Substitutions in a minibinder directed at a betaproteobacterial peptidyl-prolyl cis-trans isomerase

The surface covered by the binder consisted mostly of loops, with smaller contributions from strands and helices, and presented a mixture of aromatic, aliphatic and charged side chains. It belonged to a peptidyl-prolyl cis-trans isomerase from Betaproteobacteria, and the binder was a helical protein of 65 residues.

Target sequence: MLCALAASVAQAQTPAAPAAPAAPAAQAAPAAPTTTATPAVAPPPPPMVVGSATPGPAAEQLIITDSKVGTGKEATTGATVYMHYTGWLYRPLAKNMHGKQFDSSIPRGEPLDFVLGAGRVIKGWDQGIQGMKVGGKRTLIIPSELAYGSRPSPGSGIPPNSALIFDVELMDVK

Starting binder sequence: MTPFARYIESLLDRLDAAELEDFLAEITAYFERNRDRMSRADRRAYYKYAFIIPSMAAERYLAAQ

A model of the two together, with the target as the first chain:
């Protein structure tokens, strides 16, 4: 398991920017008796596994909190947005609800750009970034079904069915 | 857009979830072999698509359920 898989997974984990920026190594460590590598064997456990966000008033468990409201151009569907971000596994009992950090654009110094609403990013981002204005900052708590669901990319370090928390900053809209 | 970025973009809409994962592994291996010789623009493109491809793969996997 460690060698052959490591070769493929290691390159997917690339050092500087885990490309599967979702997170470091997928811990769907199969053989590990741990934790259950495969709860999939059990009858469907409640989807609210330890560490999941409590459903909020936003119905589908996407929780959007503005920490700073921007004053610039508004991000709308179809625009190209430029975002700095940091993402962690969502752990509501941890300090600031931050579990393990799996990715950030900040150390690279370059924002991520993408067309908003085009399905180029997880649904929680396409939904949660709408209406931000340049200069704004948000925290997004994203349930797994609006993130990577039951099958995150191998080597991402995001366990199946993980809720995520992101801090995002809108740098520009074009 | 650099030729590297154009190549990646030309394939994204044609690949299913598993193919996107394989493609990500391929471009990541290319990045690791060549990062010291890649331009800043091409490294930026790699990081962009390293974020985008897993998101697209997740969406396509879920849509196929």
């Amino acid at each position: 398991m460690l060698c052959a898989l490591a070769a493929s997974v290691a390159q997917a984990q690339t050092p500087a920017a885990p490309a599967a920026p979702a997170a470091p190594a997928a811990q769907a460590a199969p053989a590990a008796p741990t934790t259950t590598a495969t709860p999939a064997v059990a009858p469907p456990p409640p989807p609210m596994v330890v560490g999941s966000a409590t459903p909020g008033p936003a119905a589908e468990q996407l929780i959007i909190t503005d920490s700073k409201v921007g004053t610039g151009k508004e991000a709308t569907t179809g625009a190209t947005v430029y975002m700095h971000y940091t993402g962690w596994l969502y752990r509501p009992l941890a300090k600031n609800m931050h579990g393990k950090q799996f990715d950030s654009s900040i150390p690279r110094g370059e924002p991520l750009d993408f067309v908003l609403g085009a399905g180029r990013v997880i649904k929680g981002w396409d939904q949660g970034i709408q209406g931000m204005k340049v200069g704004g900052k948000r925290t997004l708590i994203i349930p797994s079904e609006l993130a990577y669901g039951s099958r995150p990319s191998p080597g991402s370090g995001i366990p199946p069915n993980s809720a995520l928390i992101f801090d995002v900053e809108l740098m520009d809209v074009k | 857009m650099t030729p590297f970025a154009r190549y990646i973009e030309s394939l994204l809409d044609r690949l299913d979830a598993a193919e996107l994962e394989d493609f990500l592994a391929e471009i990541t291996a290319y990045f690791e072999r060549n990062r010291d010789r890649m331009s800043r623009a091409d490294r930026r493109a790699y990081y962009k698509y390293a974020f985008i491809i897993p998101s697209m793969a997740a969406e396509r996997y879920l849509a196929a359920q």

All structures and outcomes were computed, and none was measured experimentally. Each trial made substitutions in the working design, the best binder up to that point, and was compared with it.

Trial 1 changed arginine 40 to lysine and tyrosine 61 to arginine, both in helix 3. The starting binder could not be placed reliably on the target, so its contacts were unknown. By the model's reckoning, the variant was a weaker binder than the working design. Its placement was also uncertain.

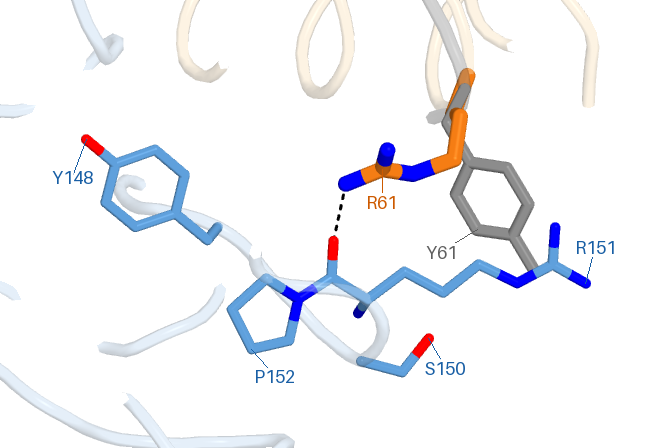
Tyrosine 61 to arginine, with the old side chain in gray, the new one in orange, and target Tyr148, Ser150, Arg151 and Pro152 in blue. The close-ups each come from a single predicted structure, whose polar contacts are dashed; the text counts only contacts that most of the models share.

Trial 2 changed arginine 35 to leucine in helix 2 and tyrosine 61 to methionine. When placed in the working design, the pair left predicted binding about where it was. No definite binding mode emerged, and neither substitution was kept.

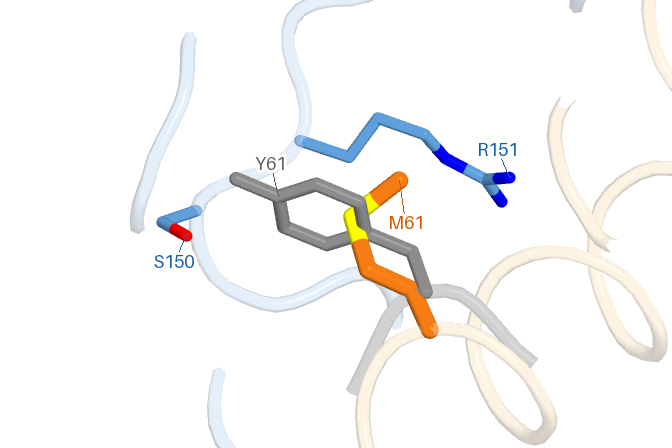
Tyrosine 61 to methionine, with target Ser150 and Arg151.

Trial 3 changed leucine 24 to serine in helix 2. Relative to the working design, this made a poorer predicted binder. No contacts could be assigned, although serine's smaller size and lower helix propensity may have cost stability.

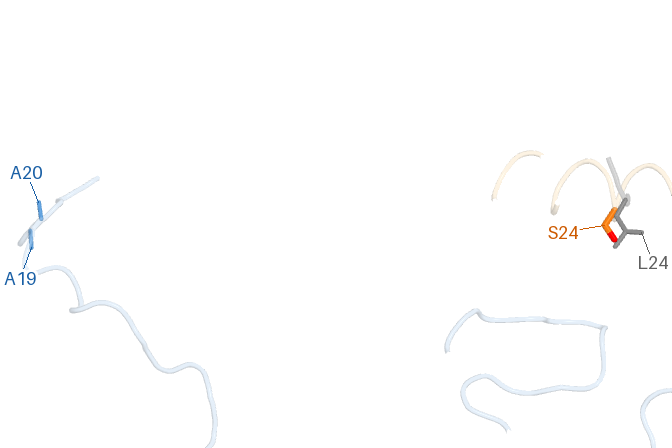
Leucine 24 to serine, with target Ala19 and Ala20.

Trial 4 changed alanine 29 to glutamate in helix 2 and serine 55 to asparagine in helix 3. The variant was computed to be affinity-lowering. Its interface remained undefined, and the two effects could not be separated.

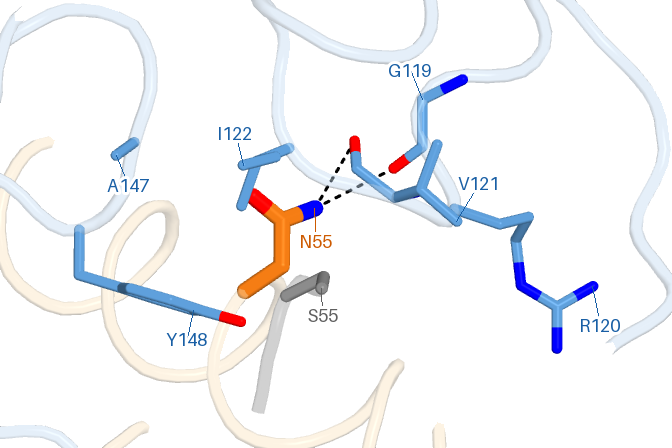
Serine 55 to asparagine, with target Val121, Ile122 and Tyr148.

Trial 5 changed leucine 24 to tyrosine and arginine 40 to glycine. Next to the working design, the variant was predicted to bind worse. Glycine may have loosened helix 3, but there were no dependable contacts to explain the result.

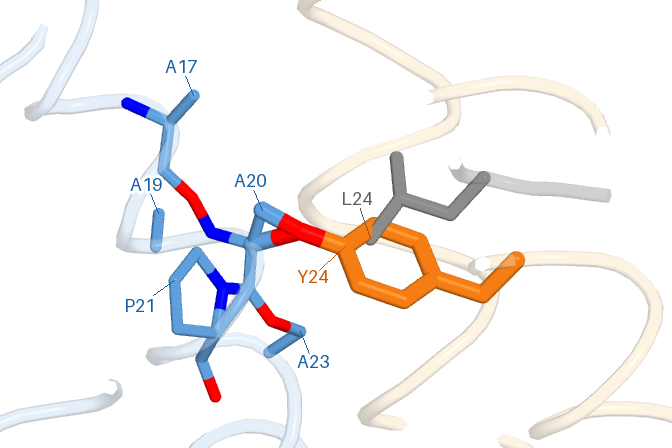
Leucine 24 to tyrosine, with target Ala19, Ala20 and Pro21.

Trial 6 changed isoleucine 52 to leucine and serine 55 to proline, both in helix 3. Together they lowered modelled affinity. The complex stayed unresolved, though proline, which lacks a backbone amide hydrogen, could have disturbed the helix.

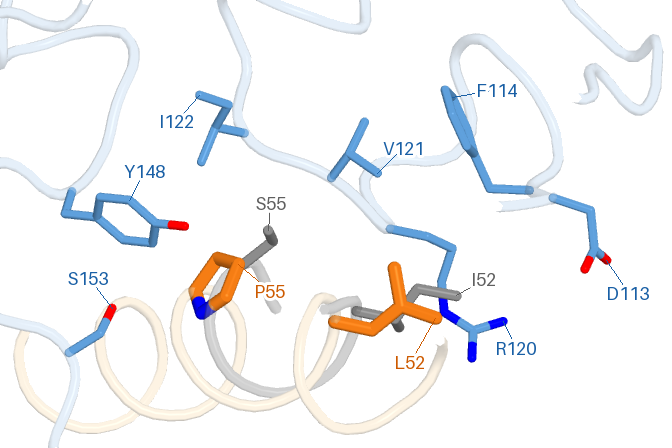
Serine 55 to proline and isoleucine 52 to leucine, with target Arg120, Val121, Ile122 and Tyr148.

Trial 7 changed glutamate 9 to asparagine in helix 1. The model judged this variant a weaker binder than the working design. A negative charge had been removed, but no partner for it could be established.

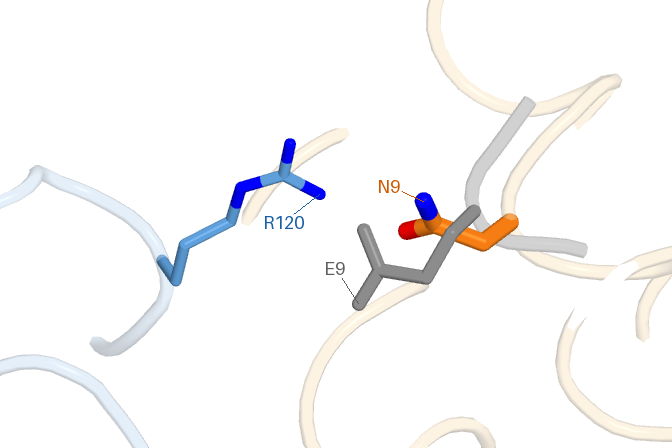
Glutamate 9 to asparagine, with target Arg120.

Trial 8 changed alanine 50 to proline in helix 3. Introduced into the working design, it shifted predicted binding unfavorably. The placement was again unreliable, leaving helix distortion only a plausible cause.

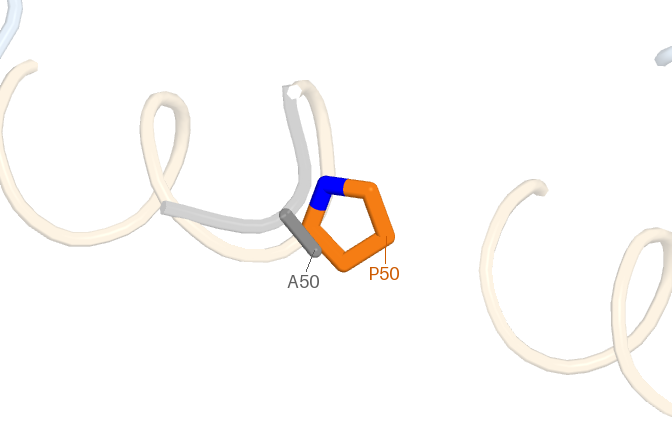
Alanine 50 to proline, with the old binder overlaid on the new pose and no target residue near enough to draw.

Trial 9 changed alanine 50 to aspartate. Relative to the working design, this gave a roughly equivalent predicted binder, still without a settled interface. The position seemed to tolerate a charge better than proline, but alanine was retained.

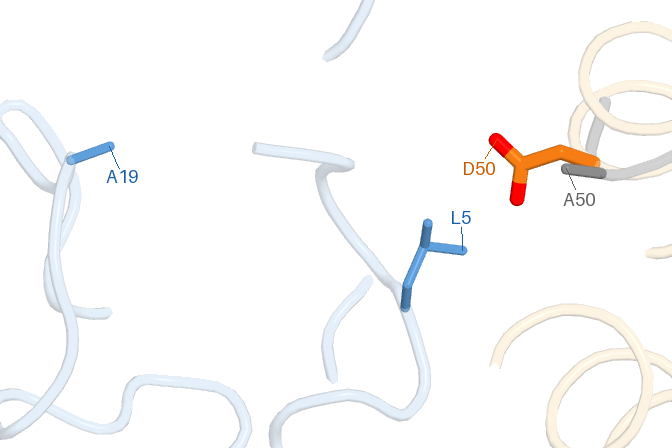
Alanine 50 to aspartate, with target Leu5 and Ala19.

Trial 10 changed glutamate 59 to arginine, reversing the charge at a helix 3 position with no known partner. Next to the working design, the variant was predicted to bind far better, and it became the new working design. The binder now had a defined position, in which Arg59 lay against target Gly119 and Lys123, hydrogen-bonded to the backbone of target Val121 and formed a salt bridge with target Asp126. Arginine's long, positive side chain probably suited a site offering a backbone carbonyl and a carboxylate, neither of which complements glutamate.

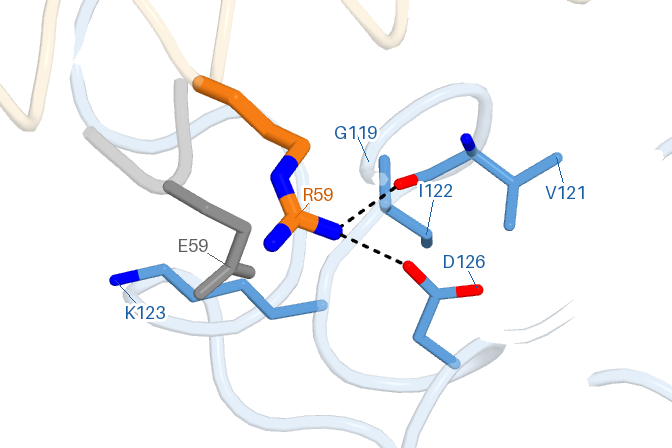
Glutamate 59 to arginine, with target Gly119, Val121, Lys123 and Asp126.

Trial 11 changed leucine 15 to tyrosine in a loop, alanine 50 to arginine and arginine 59 to leucine. Of the old residues, only Arg59 had held steady contacts, including its bridge to target Asp126. The combination was computed to be roughly affinity-preserving and was not adopted. In a shifted pose, Leu59 still rested against target Gly119 and Lys123 but lacked the polar bonds. Arg50 paired with target Asp103 while lying near the like-charged target Arg108, and Tyr15 grazed target Pro21 and Ala28. The new salt bridge may have offset the lost one.

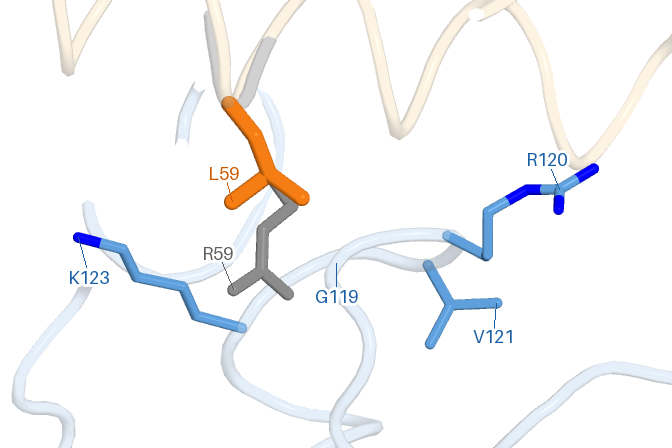
Arginine 59 to leucine, with target Gly119 and Lys123 and the old binder overlaid on the new pose.

Trial 12 changed glutamate 19 to leucine, phenylalanine 23 to tryptophan and glutamate 26 to methionine, all at helix 2 positions without lasting target contact. The three sharply lowered predicted affinity, and the binder could no longer be placed with confidence. Loss of direct contacts at these positions could not explain this, but altered packing within the binder might.

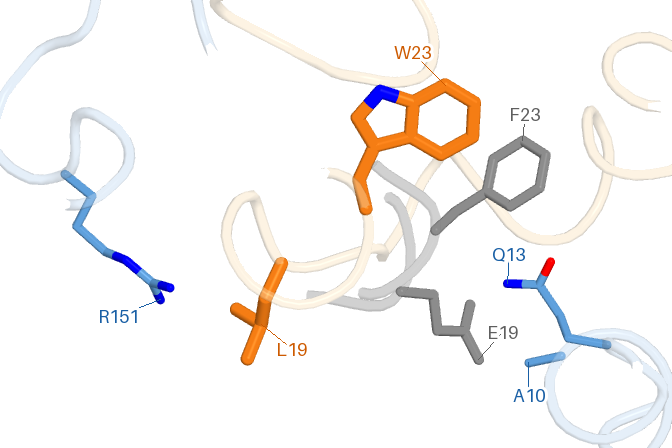
Glutamate 19 to leucine and phenylalanine 23 to tryptophan, overlaid on the earlier pose, with target Ala10, Gln13 and Arg151.

Trial 13 changed glutamate 9 to lysine. In the working design, Glu9 formed a salt bridge with target Arg120. By the model's reckoning, the variant was a far weaker binder. It sat differently on the target, and Lys9 found no stable partner. An acid facing target Arg120 thus appeared to help orient the binder, consistent with the earlier result for asparagine.

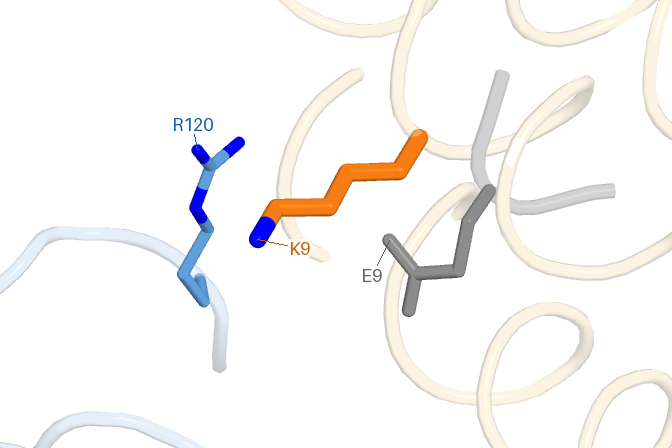
Glutamate 9 to lysine, with target Arg120.

Trial 14 changed glutamate 26 to aspartate and arginine 40 to isoleucine. Glu26 had no regular partner, whereas Arg40 bridged to target Glu110. Placed in the working design, the pair shifted predicted binding very unfavorably. Neither new residue engaged the target steadily. The binder moved, so that its Asp13 paired with target Arg120, Ser55 hydrogen-bonded to target Tyr148 and Arg59 met target Ile122. The lost bridge may have outweighed these gains, although neither substitution was tested alone.

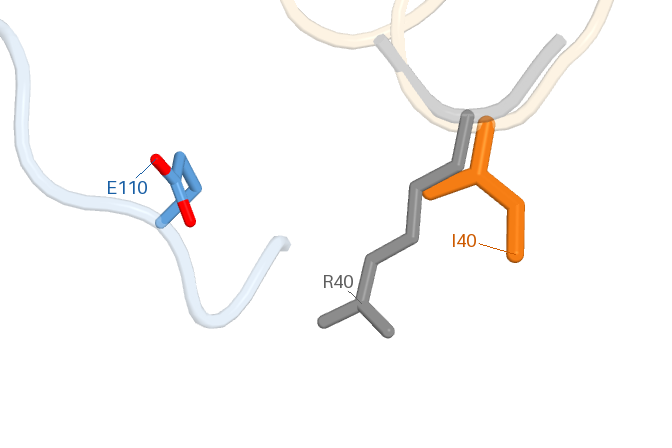
Arginine 40 to isoleucine, with target Glu110.

Trial 15 changed glutamate 9 to aspartate, glutamate 26 to tyrosine and arginine 59 to glutamate. Glu9 and Arg59 had been paired with target Arg120 and Asp126, respectively. Relative to the working design, the result was a far poorer predicted binder. With the pose shifted, Asp9 preserved its salt bridge and Tyr26 leaned on target Leu2, but Glu59 kept only the contact with target Lys123. The charge reversal at position 59 was the likeliest cause, since it undid trial 10.

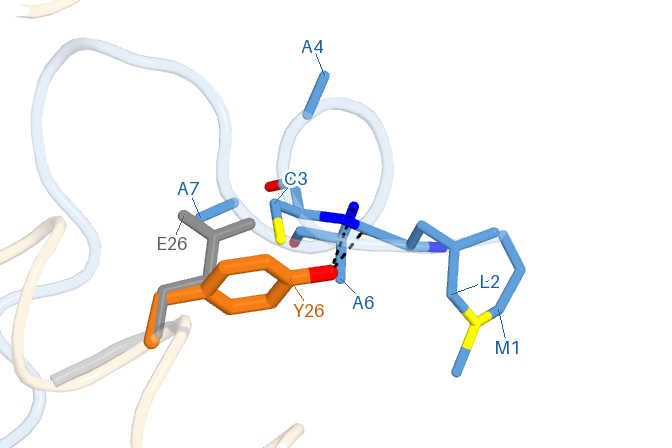
Glutamate 26 to tyrosine, with target Leu2 and its neighbors and the old binder overlaid on the new pose.

Trial 16 changed methionine 56 to arginine in helix 3, where Met56 had rested against target Arg120. The substitution was computed to be affinity-lowering. Arg56 retained that contact but brought two positive charges together. The accompanying shift also put binder Lys48 near target Arg120 and let Ser55 hydrogen-bond to the backbone of target Ile122. Repulsion probably outweighed the added bond.

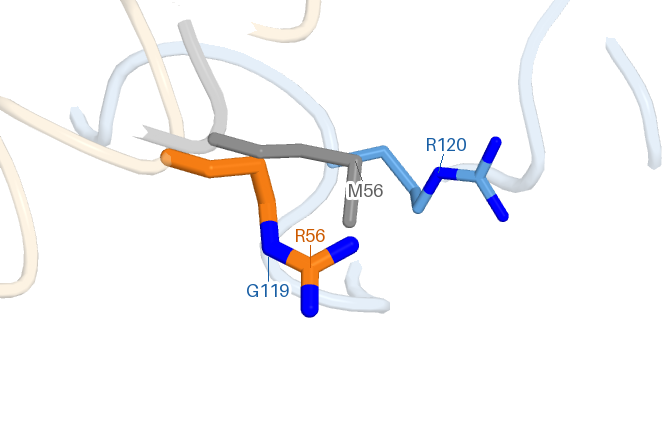
Methionine 56 to arginine, with target Gly119 and Arg120.

Trial 17 changed threonine 28 to valine in helix 2 and proline 54 to serine in helix 3. Thr28 had no persistent target contact, and Pro54 only brushed target Tyr148 and Ser153. Next to the working design, the variant was predicted to bind better, and both substitutions were carried forward. Contacts at the two positions were unchanged, but the binder shifted so that Ser55 hydrogen-bonded to the backbone of target Ile122 and Arg59 lay against that same residue. Removing proline may have let helix 3 seat more favorably, though this was not isolated.

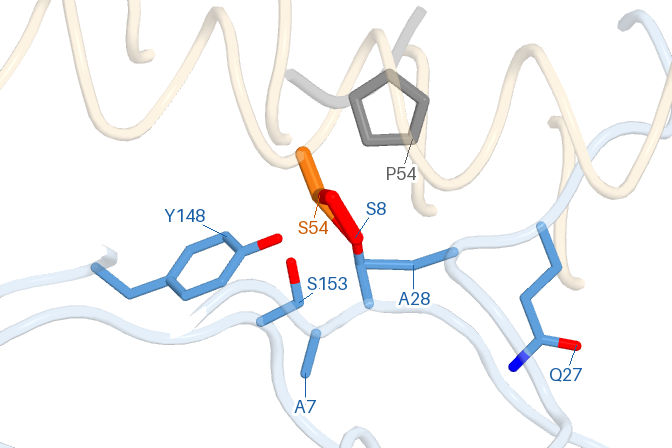
Proline 54 to serine, with target Tyr148 and Ser153.

Trial 18 changed aspartate 22 to glycine and valine 28 back to threonine in helix 2, and leucine 62 to glutamine in helix 3. Only Leu62 had touched the target consistently, at Gly149. Together the substitutions raised modelled affinity and were retained. Gln62 hydrogen-bonded to the backbone of target Glu145, while a further shift took Arg59 away from target Ile122. An amide may have suited this loop backbone better than leucine, but its contribution could not be separated from the others. Valine at position 28 was evidently dispensable in this combination.

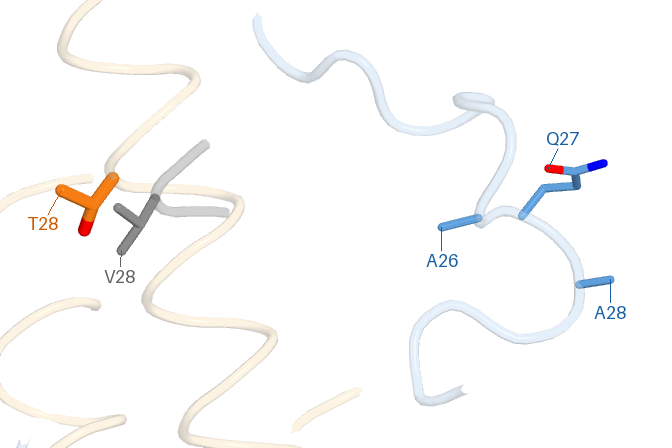
Valine 28 to threonine, with target Ala26, Gln27 and Ala28.

The design from trial 18 was the best overall and was predicted to bind far better than the start. It carried aspartate 22 to glycine, proline 54 to serine, glutamate 59 to arginine and leucine 62 to glutamine, and its interface was modelled with confidence.

Final binder sequence: MTPFARYIESLLDRLDAAELEGFLAEITAYFERNRDRMSRADRRAYYKYAFIISSMAARRYQAAQ

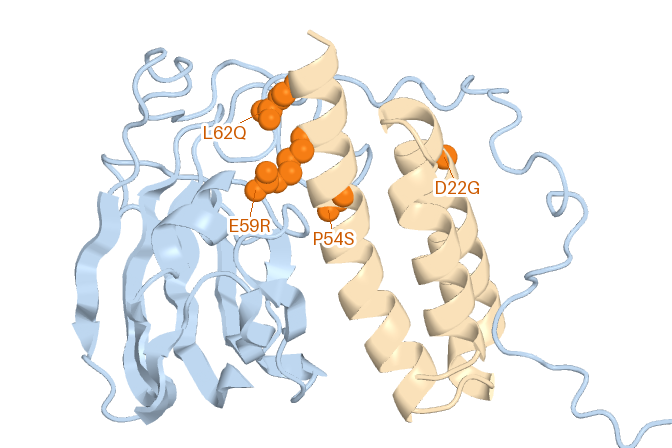
The whole final complex, with the target in pale blue, the binder in pale orange and the side chains that differ from the start as orange spheres.

Overall, the predictions favored an interface carried by helix 3. The clearest preference was for arginine at position 59, reaching target Asp126 and the Val121 backbone. Target Arg120 was best met by an acid at position 9 and by uncharged packing from Met56, joined by Ile52. Small, polar Ser55 and the amide of Gln62 bonded to the target backbone at Ile122 and Glu145, respectively, and Tyr61 lay against target Arg151. Among positions never varied, aromatic Phe51 nestled against target Tyr85, Leu112, Val121 and Trp125, while binder Glu21, Arg44 and Lys48 paired with target Arg151, Glu110 and Asp113, respectively.

The predictions disfavored positive charge at positions 9 and 56, glutamate at 59, serine at 24 and proline at 50. On the less certain evidence of combined substitutions, they also favored keeping proline out of the rest of helix 3, retaining Arg40, and avoiding a cluster of bulky hydrophobic replacements at positions 19, 23 and 26.